Engineer: The target is a putative superoxide reductase: MKLSDFIKTEDFKKEKHVPVIEAPEKVKKDEKVQIVVTVGKEIPHPNTTEHHIRWIKVFFQPDGDPYVYEVGRYEFNAHGESVQGPNIGAVYTEPTVTTVVKLNRSGTIIALSYCNIHGLWESSQKITVEE

The starting nanobody, numbered sequentially along its chain, is: EVQLLESGGGEVQPGGSLRLSCAASAFTLWVFAMSWYRQAPGKQREWVSTIAWDGDTDYAESVKGRFTISRDNAKNTLYLQMSSLRAEDTAVYYCAKSVQNAVSDSGNEEELRYWGQGTLVTVKP

Predicted starting complex, target first:
Amino acid sequence: MKLSDFIKTEDFKKEKHVPVIEAPEKVKKDEKVQIVVTVGKEIPHPNTTEHHIRWIKVFFQPDGDPYVYEVGRYEFNAHGESVQGPNIGAVYTEPTVTTVVKLNRSGTIIALSYCNIHGLWESSQKITVEE
Amino acid sequence: EVQLLESGGGEVQPGGSLRLSCAASAFTLWVFAMSWYRQAPGKQREWVSTIAWDGDTDYAESVKGRFTISRDNAKNTLYLQMSSLRAEDTAVYYCAKSVQNAVSDSGNEEELRYWGQGTLVTVKP
Repeated sequence: MKLSDFIKTEDFKKEKHVPVIEAPEKVKKDEKVQIVVTVGKEIPHPNTTEHHIRWIKVFFQPDGDPYVYEVGRYEFNAHGESVQGPNIGAVYTEPTVTTVVKLNRSGTIIALSYCNIHGLWESSQKITVEE
Repeated sequence: EVQLLESGGGEVQPGGSLRLSCAASAFTLWVFAMSWYRQAPGKQREWVSTIAWDGDTDYAESVKGRFTISRDNAKNTLYLQMSSLRAEDTAVYYCAKSVQNAVSDSGNEEELRYWGQGTLVTVKP
């Protein structure tokens, strides 16, 4: 039994936990590439002290490379916490990530998200690097 | 599903101004390069302008100095401010979502995979 047996995926139009990747399909080598990843884009996810998206991790798997490389880790740390009690705090961290990379090879962008109640969810998107 | 809805077309006198809008849904507009195209009756569709993800812009020579592409990220909306309009600007105007990132591929026909229904601009004789 492996962790990969418990990582889930689904059509983001049917499942709110699936991280949605937005990035260009094609870029030129050494061009800046913006990657946006959102959980709850189509169907909103709860954001409460007791139920939220804790983090998103983004990886890149270059074509022909047997390994993934971590682009970044994005923690969502505030969920309405307060000394006066839960869900009345001033800050709620939304589960959206924006990051910028440069790529010198085509490959696959992979996102992994964690809901503190419903576990690990993944998605992926191909990107072509030209010239 | 990606949807693009153009508006703001109409009739205008020569030398007049119009502002076109393109509302985007099902994607985050400012992540991608976005373009305006136009098609006059009986003519091929031609590229007008592109704005890249980082805000860099490019224009067809025929509209430079007269048209300005911009966007409002909060409204997820692309704009084309047109001024000093001429009879040859009469066309149906379309916005397009690029499969690419930057202005360096302006006018690439692959952008036309994601485009709207268009809005008609008529410059009176």

Analyst: All structures and interface effects here are computed predictions, not measurements.

Engineer: What does S104->R do? In the binder's CDR3, S104 only grazes target K28 and E31.

Analyst: It gives a predicted gain and becomes the running best. R104 rests against target K28 and forms a salt bridge with E31, while binder E111 picks up a salt bridge with target K26. The longer side chain probably reaches surface that serine cannot.

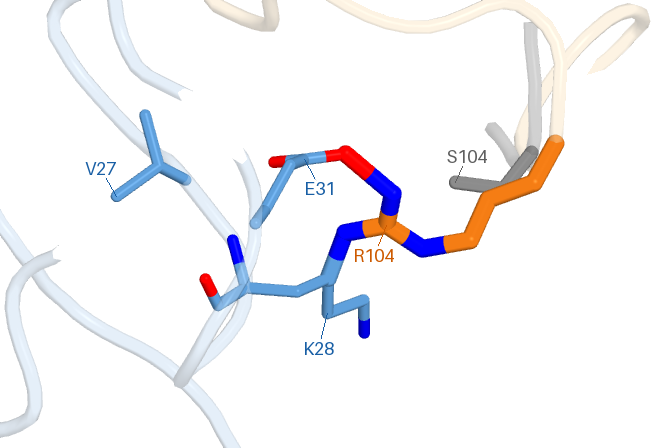
S104->R is shown with the old side chain gray, the new one orange, and target V27, K28 and E31 blue. These views use one predicted model apiece and draw its polar contacts as dashes; only those that persist from model to model count as bonds in the text.

Engineer: Binder N101 sits against target P24 and hydrogen-bonds to the backbone of K32. How does N101->M fare?

Analyst: The predicted loss is large, so N101 stays. The variant cannot be placed reliably on the target, leaving its contacts unknown. Methionine's side chain cannot donate that hydrogen bond, which may be the cause.

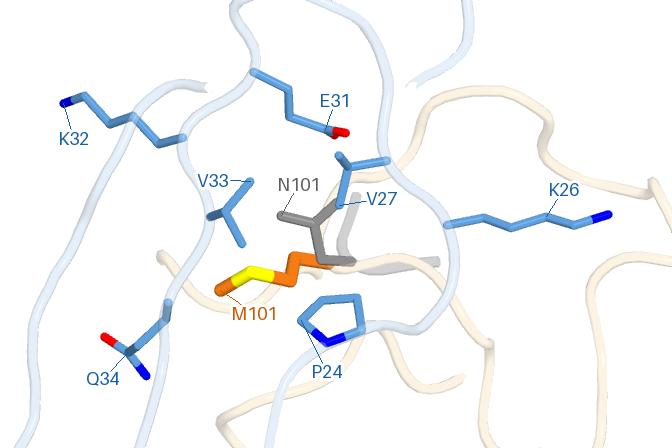
N101->M is shown with target P24, K26, V27, E31, K32, V33 and Q34.

Engineer: What about W30->N with Q100->T? In CDR1, W30 lies against target Q34 and V36, and in CDR3, Q100 touches target K26.

Analyst: Together they bring a large predicted gain, and both enter the running best. N30 hydrogen-bonds to target Q34 through both backbone and side chain, while T100 keeps the K26 contact. A small amide plausibly suits the polar Q34 better than a bulky ring does, though the credit cannot be divided between the substitutions.

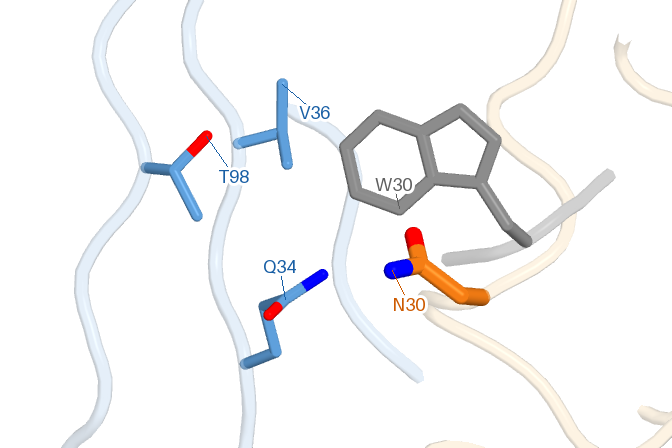
W30->N is shown beside target Q34, V36 and T98.

Engineer: Suppose N30->Y comes with V31->L. N30 has those bonds to target Q34, and V31 nestles against target E22, A23 and V36.

Analyst: That is a large predicted loss, and neither is kept. There is no dependable model of the complex to read contacts from. Both side chains grow, so crowding and disruption of the Q34 bonds are reasonable guesses.

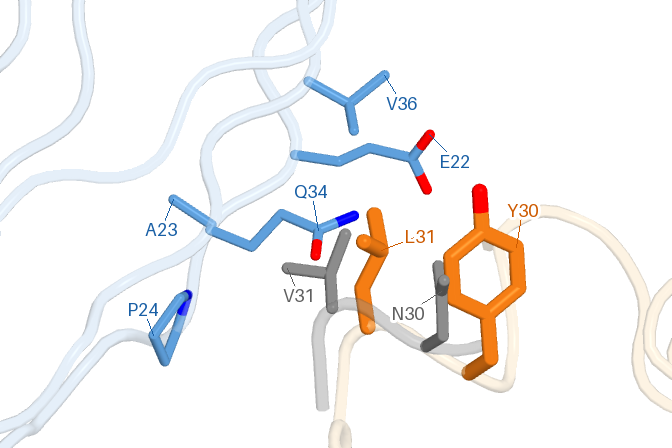
V31->L and N30->Y appear with target E22, A23, P24, Q34 and V36.

Engineer: And W53->Y with R104->S? In CDR2, W53 covers target K32, Q34 and V100, while R104 engages target K28 and E31.

Analyst: The pair produces a large predicted loss, so the running best stands. Y53 still meets target K32 and Q34 but misses V100, and S104 hardly reaches K28 or E31. Binder N30 also loses its backbone bond to Q34. Shrinking both side chains likely leaves less surface buried, but the share due to Y53 is unclear.

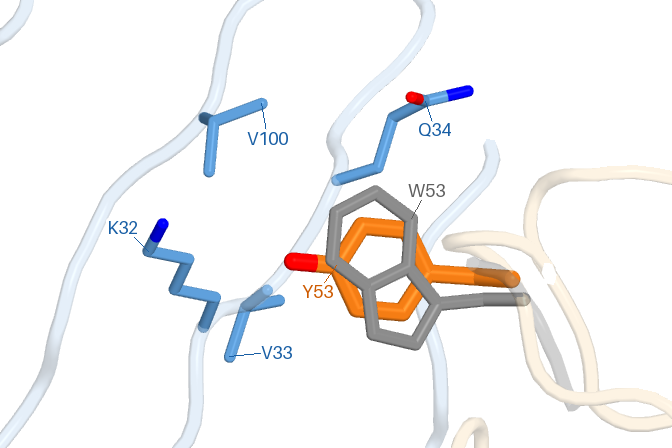
W53->Y is shown against target K32, V33, Q34 and V100.

Engineer: Binder A26 just brushes target E22, K41 and E42. What if A26->H is paired with R104->W, replacing the arginine at target K28 and E31?

Analyst: The prediction is essentially unchanged, and the running best keeps A26 and R104. H26 touches and hydrogen-bonds to target E42. W104 lies along target K26, V27 and K28, without the E31 salt bridge. The new contacts may simply offset the lost one.

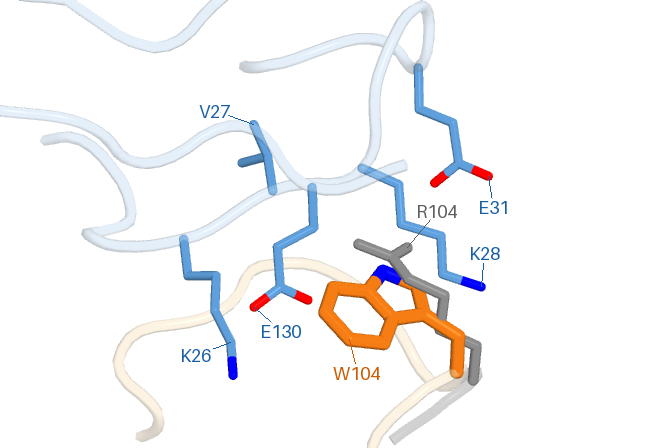
R104->W appears with target K26, V27, K28, E31 and E130.

Engineer: How about T28->E with N101->R? T28 hydrogen-bonds to target E22 through backbone and side chain, and N101 meets target P24 and the K32 backbone.

Analyst: A large predicted loss follows, and both are dropped. The binder's placement is uncertain, so only chemistry suggests reasons. Glutamate would put a negative charge beside target E22, and arginine may be too long for the space asparagine occupies. Either could be responsible.

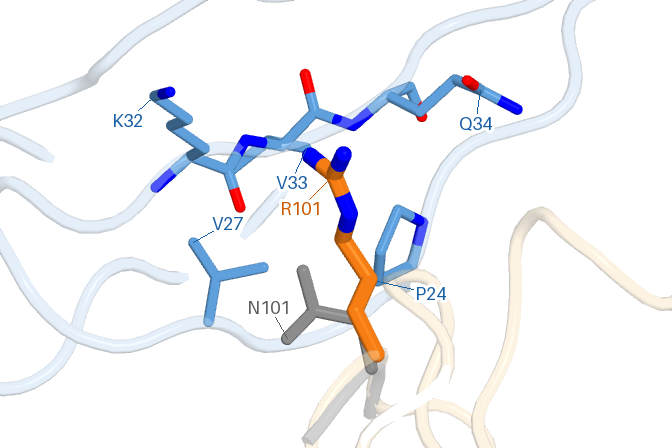
N101->R, with the variant laid onto the earlier design's pose, is shown near target P24, V27, K32, V33 and Q34.

Engineer: Take F32->Y with V99->K. F32 leans on target A23 and P24. V99 touches target E25 and makes backbone-to-backbone hydrogen bonds with E25 and K26.

Analyst: This variant shows a predicted gain and takes over as the running best. Y32 and K99 keep the same partners, so the contacts do not explain the result. A positive lysine near target E25 might help electrostatically, although no salt bridge between them appears.

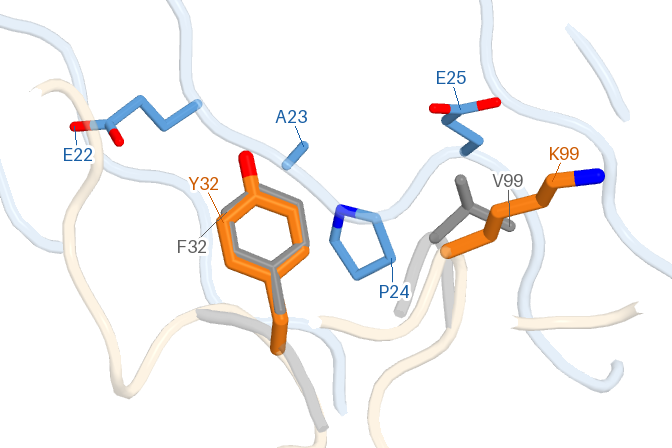
V99->K and F32->Y are shown with target E22, A23, P24 and E25.

Engineer: What does V31->L do alone, where valine contacts target E22, A23 and V36?

Analyst: It causes a large predicted loss, so valine remains. L31 touches target E22, Q34 and V36 but leaves A23. Binder Y32 gains a hydrogen bond to the A23 backbone, yet binder N30 loses its bonds to Q34. The extra bulk seems to push the neighboring residue out of position.

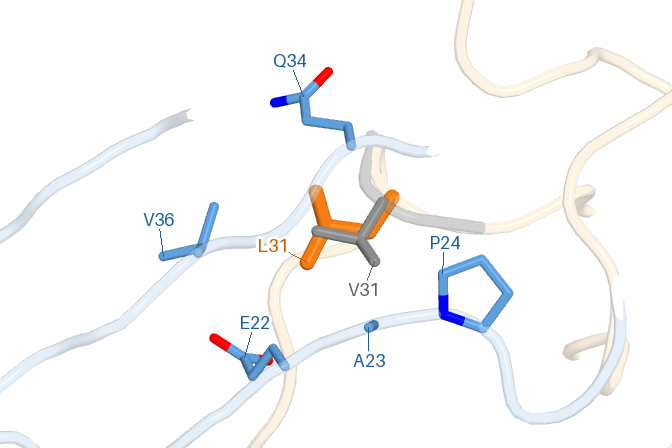
V31->L is shown among target E22, A23, P24, Q34 and V36.

Engineer: And N101->M on the present running best? N101 still touches target P24 and bonds to the K32 backbone.

Analyst: Here too the predicted loss is large, and it is discarded. M101 contacts target P24, V27, E31 and V33, but the hydrogen bond is gone. Broader packing apparently cannot replace a well-placed polar bond, perhaps because a covered backbone group needs a partner.

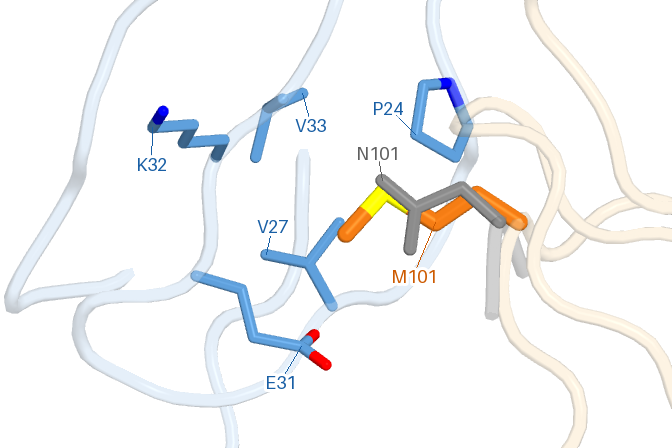
N101->M appears beside target P24, V27, E31, K32 and V33.

Engineer: What happens with T28->N and T100->F? T28 has its hydrogen bonds to target E22, and T100 rests on target K26.

Analyst: The running best holds, because this is a large predicted loss. No trustworthy arrangement of the complex emerges. Asparagine may not reproduce the geometry of threonine's hydroxyl at E22, or phenylalanine may be too bulky beside K26.

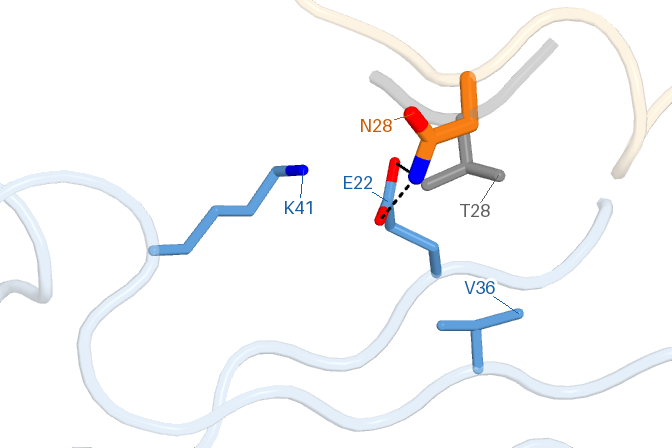
T28->N is shown with target E22, V36 and K41.

Engineer: Consider F27->L with Y32->V. F27 makes only glancing contact with target E22 and K41, while Y32 lies over target A23 and P24.

Analyst: The result is a large predicted loss, and neither carries forward. The modelled position is too uncertain to assign contacts. Aromatic rings often stack well on proline, so losing the ring at target P24 is a plausible cause, but F27 might also support the shape of CDR1.

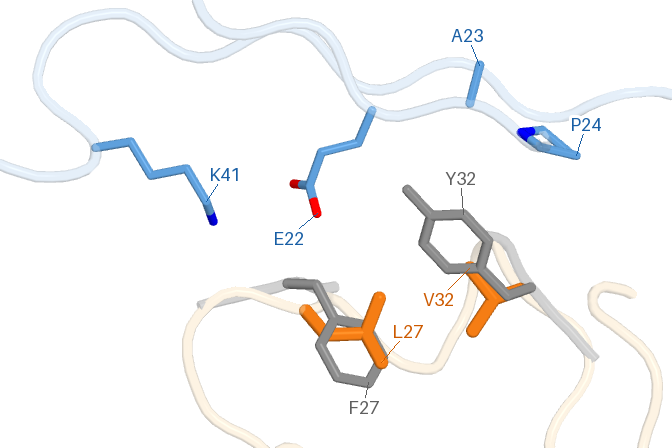
Y32->V and F27->L, with the variant laid onto the earlier design's pose, appear with target E22, A23, P24 and K41.

Engineer: How do K99->V and E111->A fare together? K99 touches target E25 and pairs with the backbone of E25 and K26, and E111 forms a salt bridge with target K26.

Analyst: They give a predicted loss and are set aside. V99 preserves the backbone pairing and the E25 contact, whereas A111 has no consistent contact with the target. The missing salt bridge is the likeliest visible reason, though removing lysine's charge may contribute.

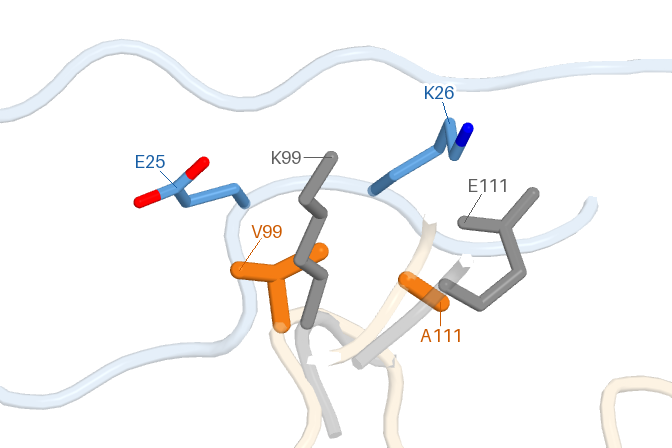
K99->V and E111->A are shown with target E25 and K26.

Engineer: What about V31->I, replacing the valine that meets target E22, A23 and V36?

Analyst: A predicted loss leaves valine in place. I31 keeps those contacts and adds target P24, but binder N30 loses its backbone bond to Q34. Isoleucine branches close to the backbone as valine does, which may be why it disturbs the site less than leucine.

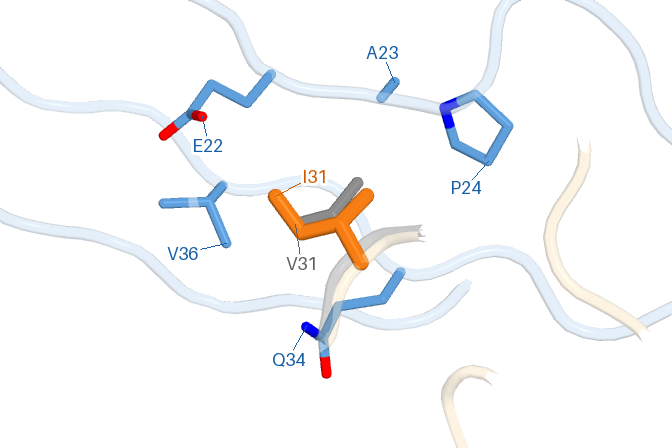
V31->I appears among target E22, A23, P24, Q34 and V36.

Engineer: And F27->W? The phenylalanine only skims target E22 and K41.

Analyst: The prediction stays about level, so F27 is retained. W27 has just a faint contact with target E22. This position probably lies at the rim of the interface, where a larger ring adds little.

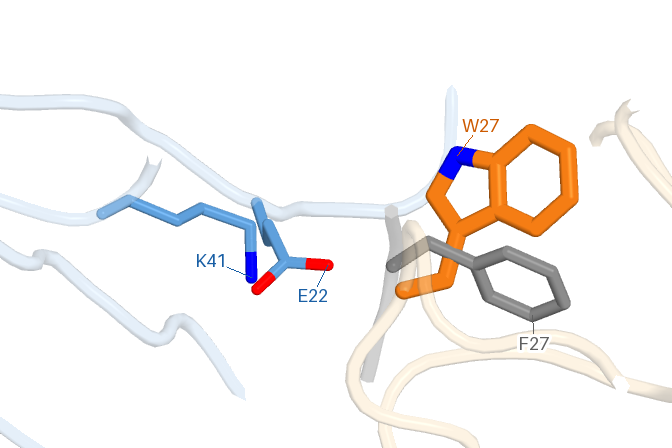
F27->W is shown near target E22 and K41.

Engineer: Which design ranks best overall?

Analyst: The one carrying W30->N, F32->Y, V99->K, Q100->T and S104->R. It shows a large predicted gain over the start, and its interface is modelled with confidence.

Its sequence is: EVQLLESGGGEVQPGGSLRLSCAASAFTLNVYAMSWYRQAPGKQREWVSTIAWDGDTDYAESVKGRFTISRDNAKNTLYLQMSSLRAEDTAVYYCAKSKTNAVRDSGNEEELRYWGQGTLVTVKP

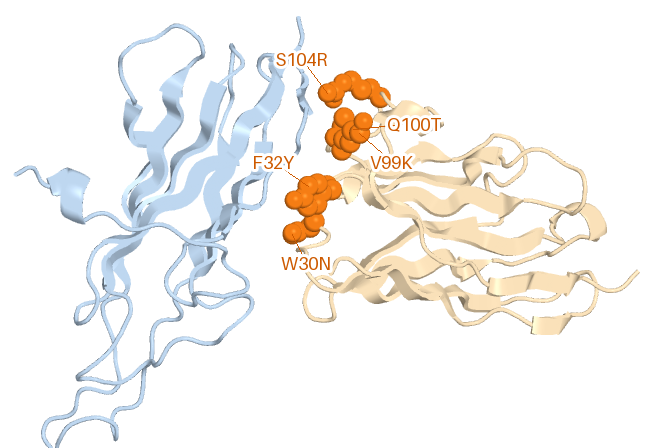
The whole final complex is shown with the target pale blue, the binder pale orange, and side chains that differ from the start as orange spheres.

Engineer: So what does this target want from a binder?

Analyst: In CDR1, the predictions favor compact hydrogen-bonding residues, with T28 at target E22 and N30 at target Q34. Beside them, valine at 31 fits against target E22, A23 and V36. Aromatic residues also appear useful, with Y32 over target A23 and P24 and W53 reaching target V100. Apart from position 31, these preferences rest on paired substitutions.

In CDR3, they favor bonds to the target's backbone, from binder position 99 to E25 and K26, and from N101 to K32. Complementary charges surround these, with binder R104 at target E31, E111 at target K26 and R113 at target E25, while T100 rests against K26. Position 104 seems to need reach, and may not strictly need charge.

The predictions argue against enlarging binder V31 or replacing N101 with a long side chain. Less directly, they disfavor bulky rings at 30, an acid at 28, and removing the ring at 32 or the charge at 111. Extra packing is not expected to pay if it costs the hydrogen bonds to target Q34 or the K32 backbone.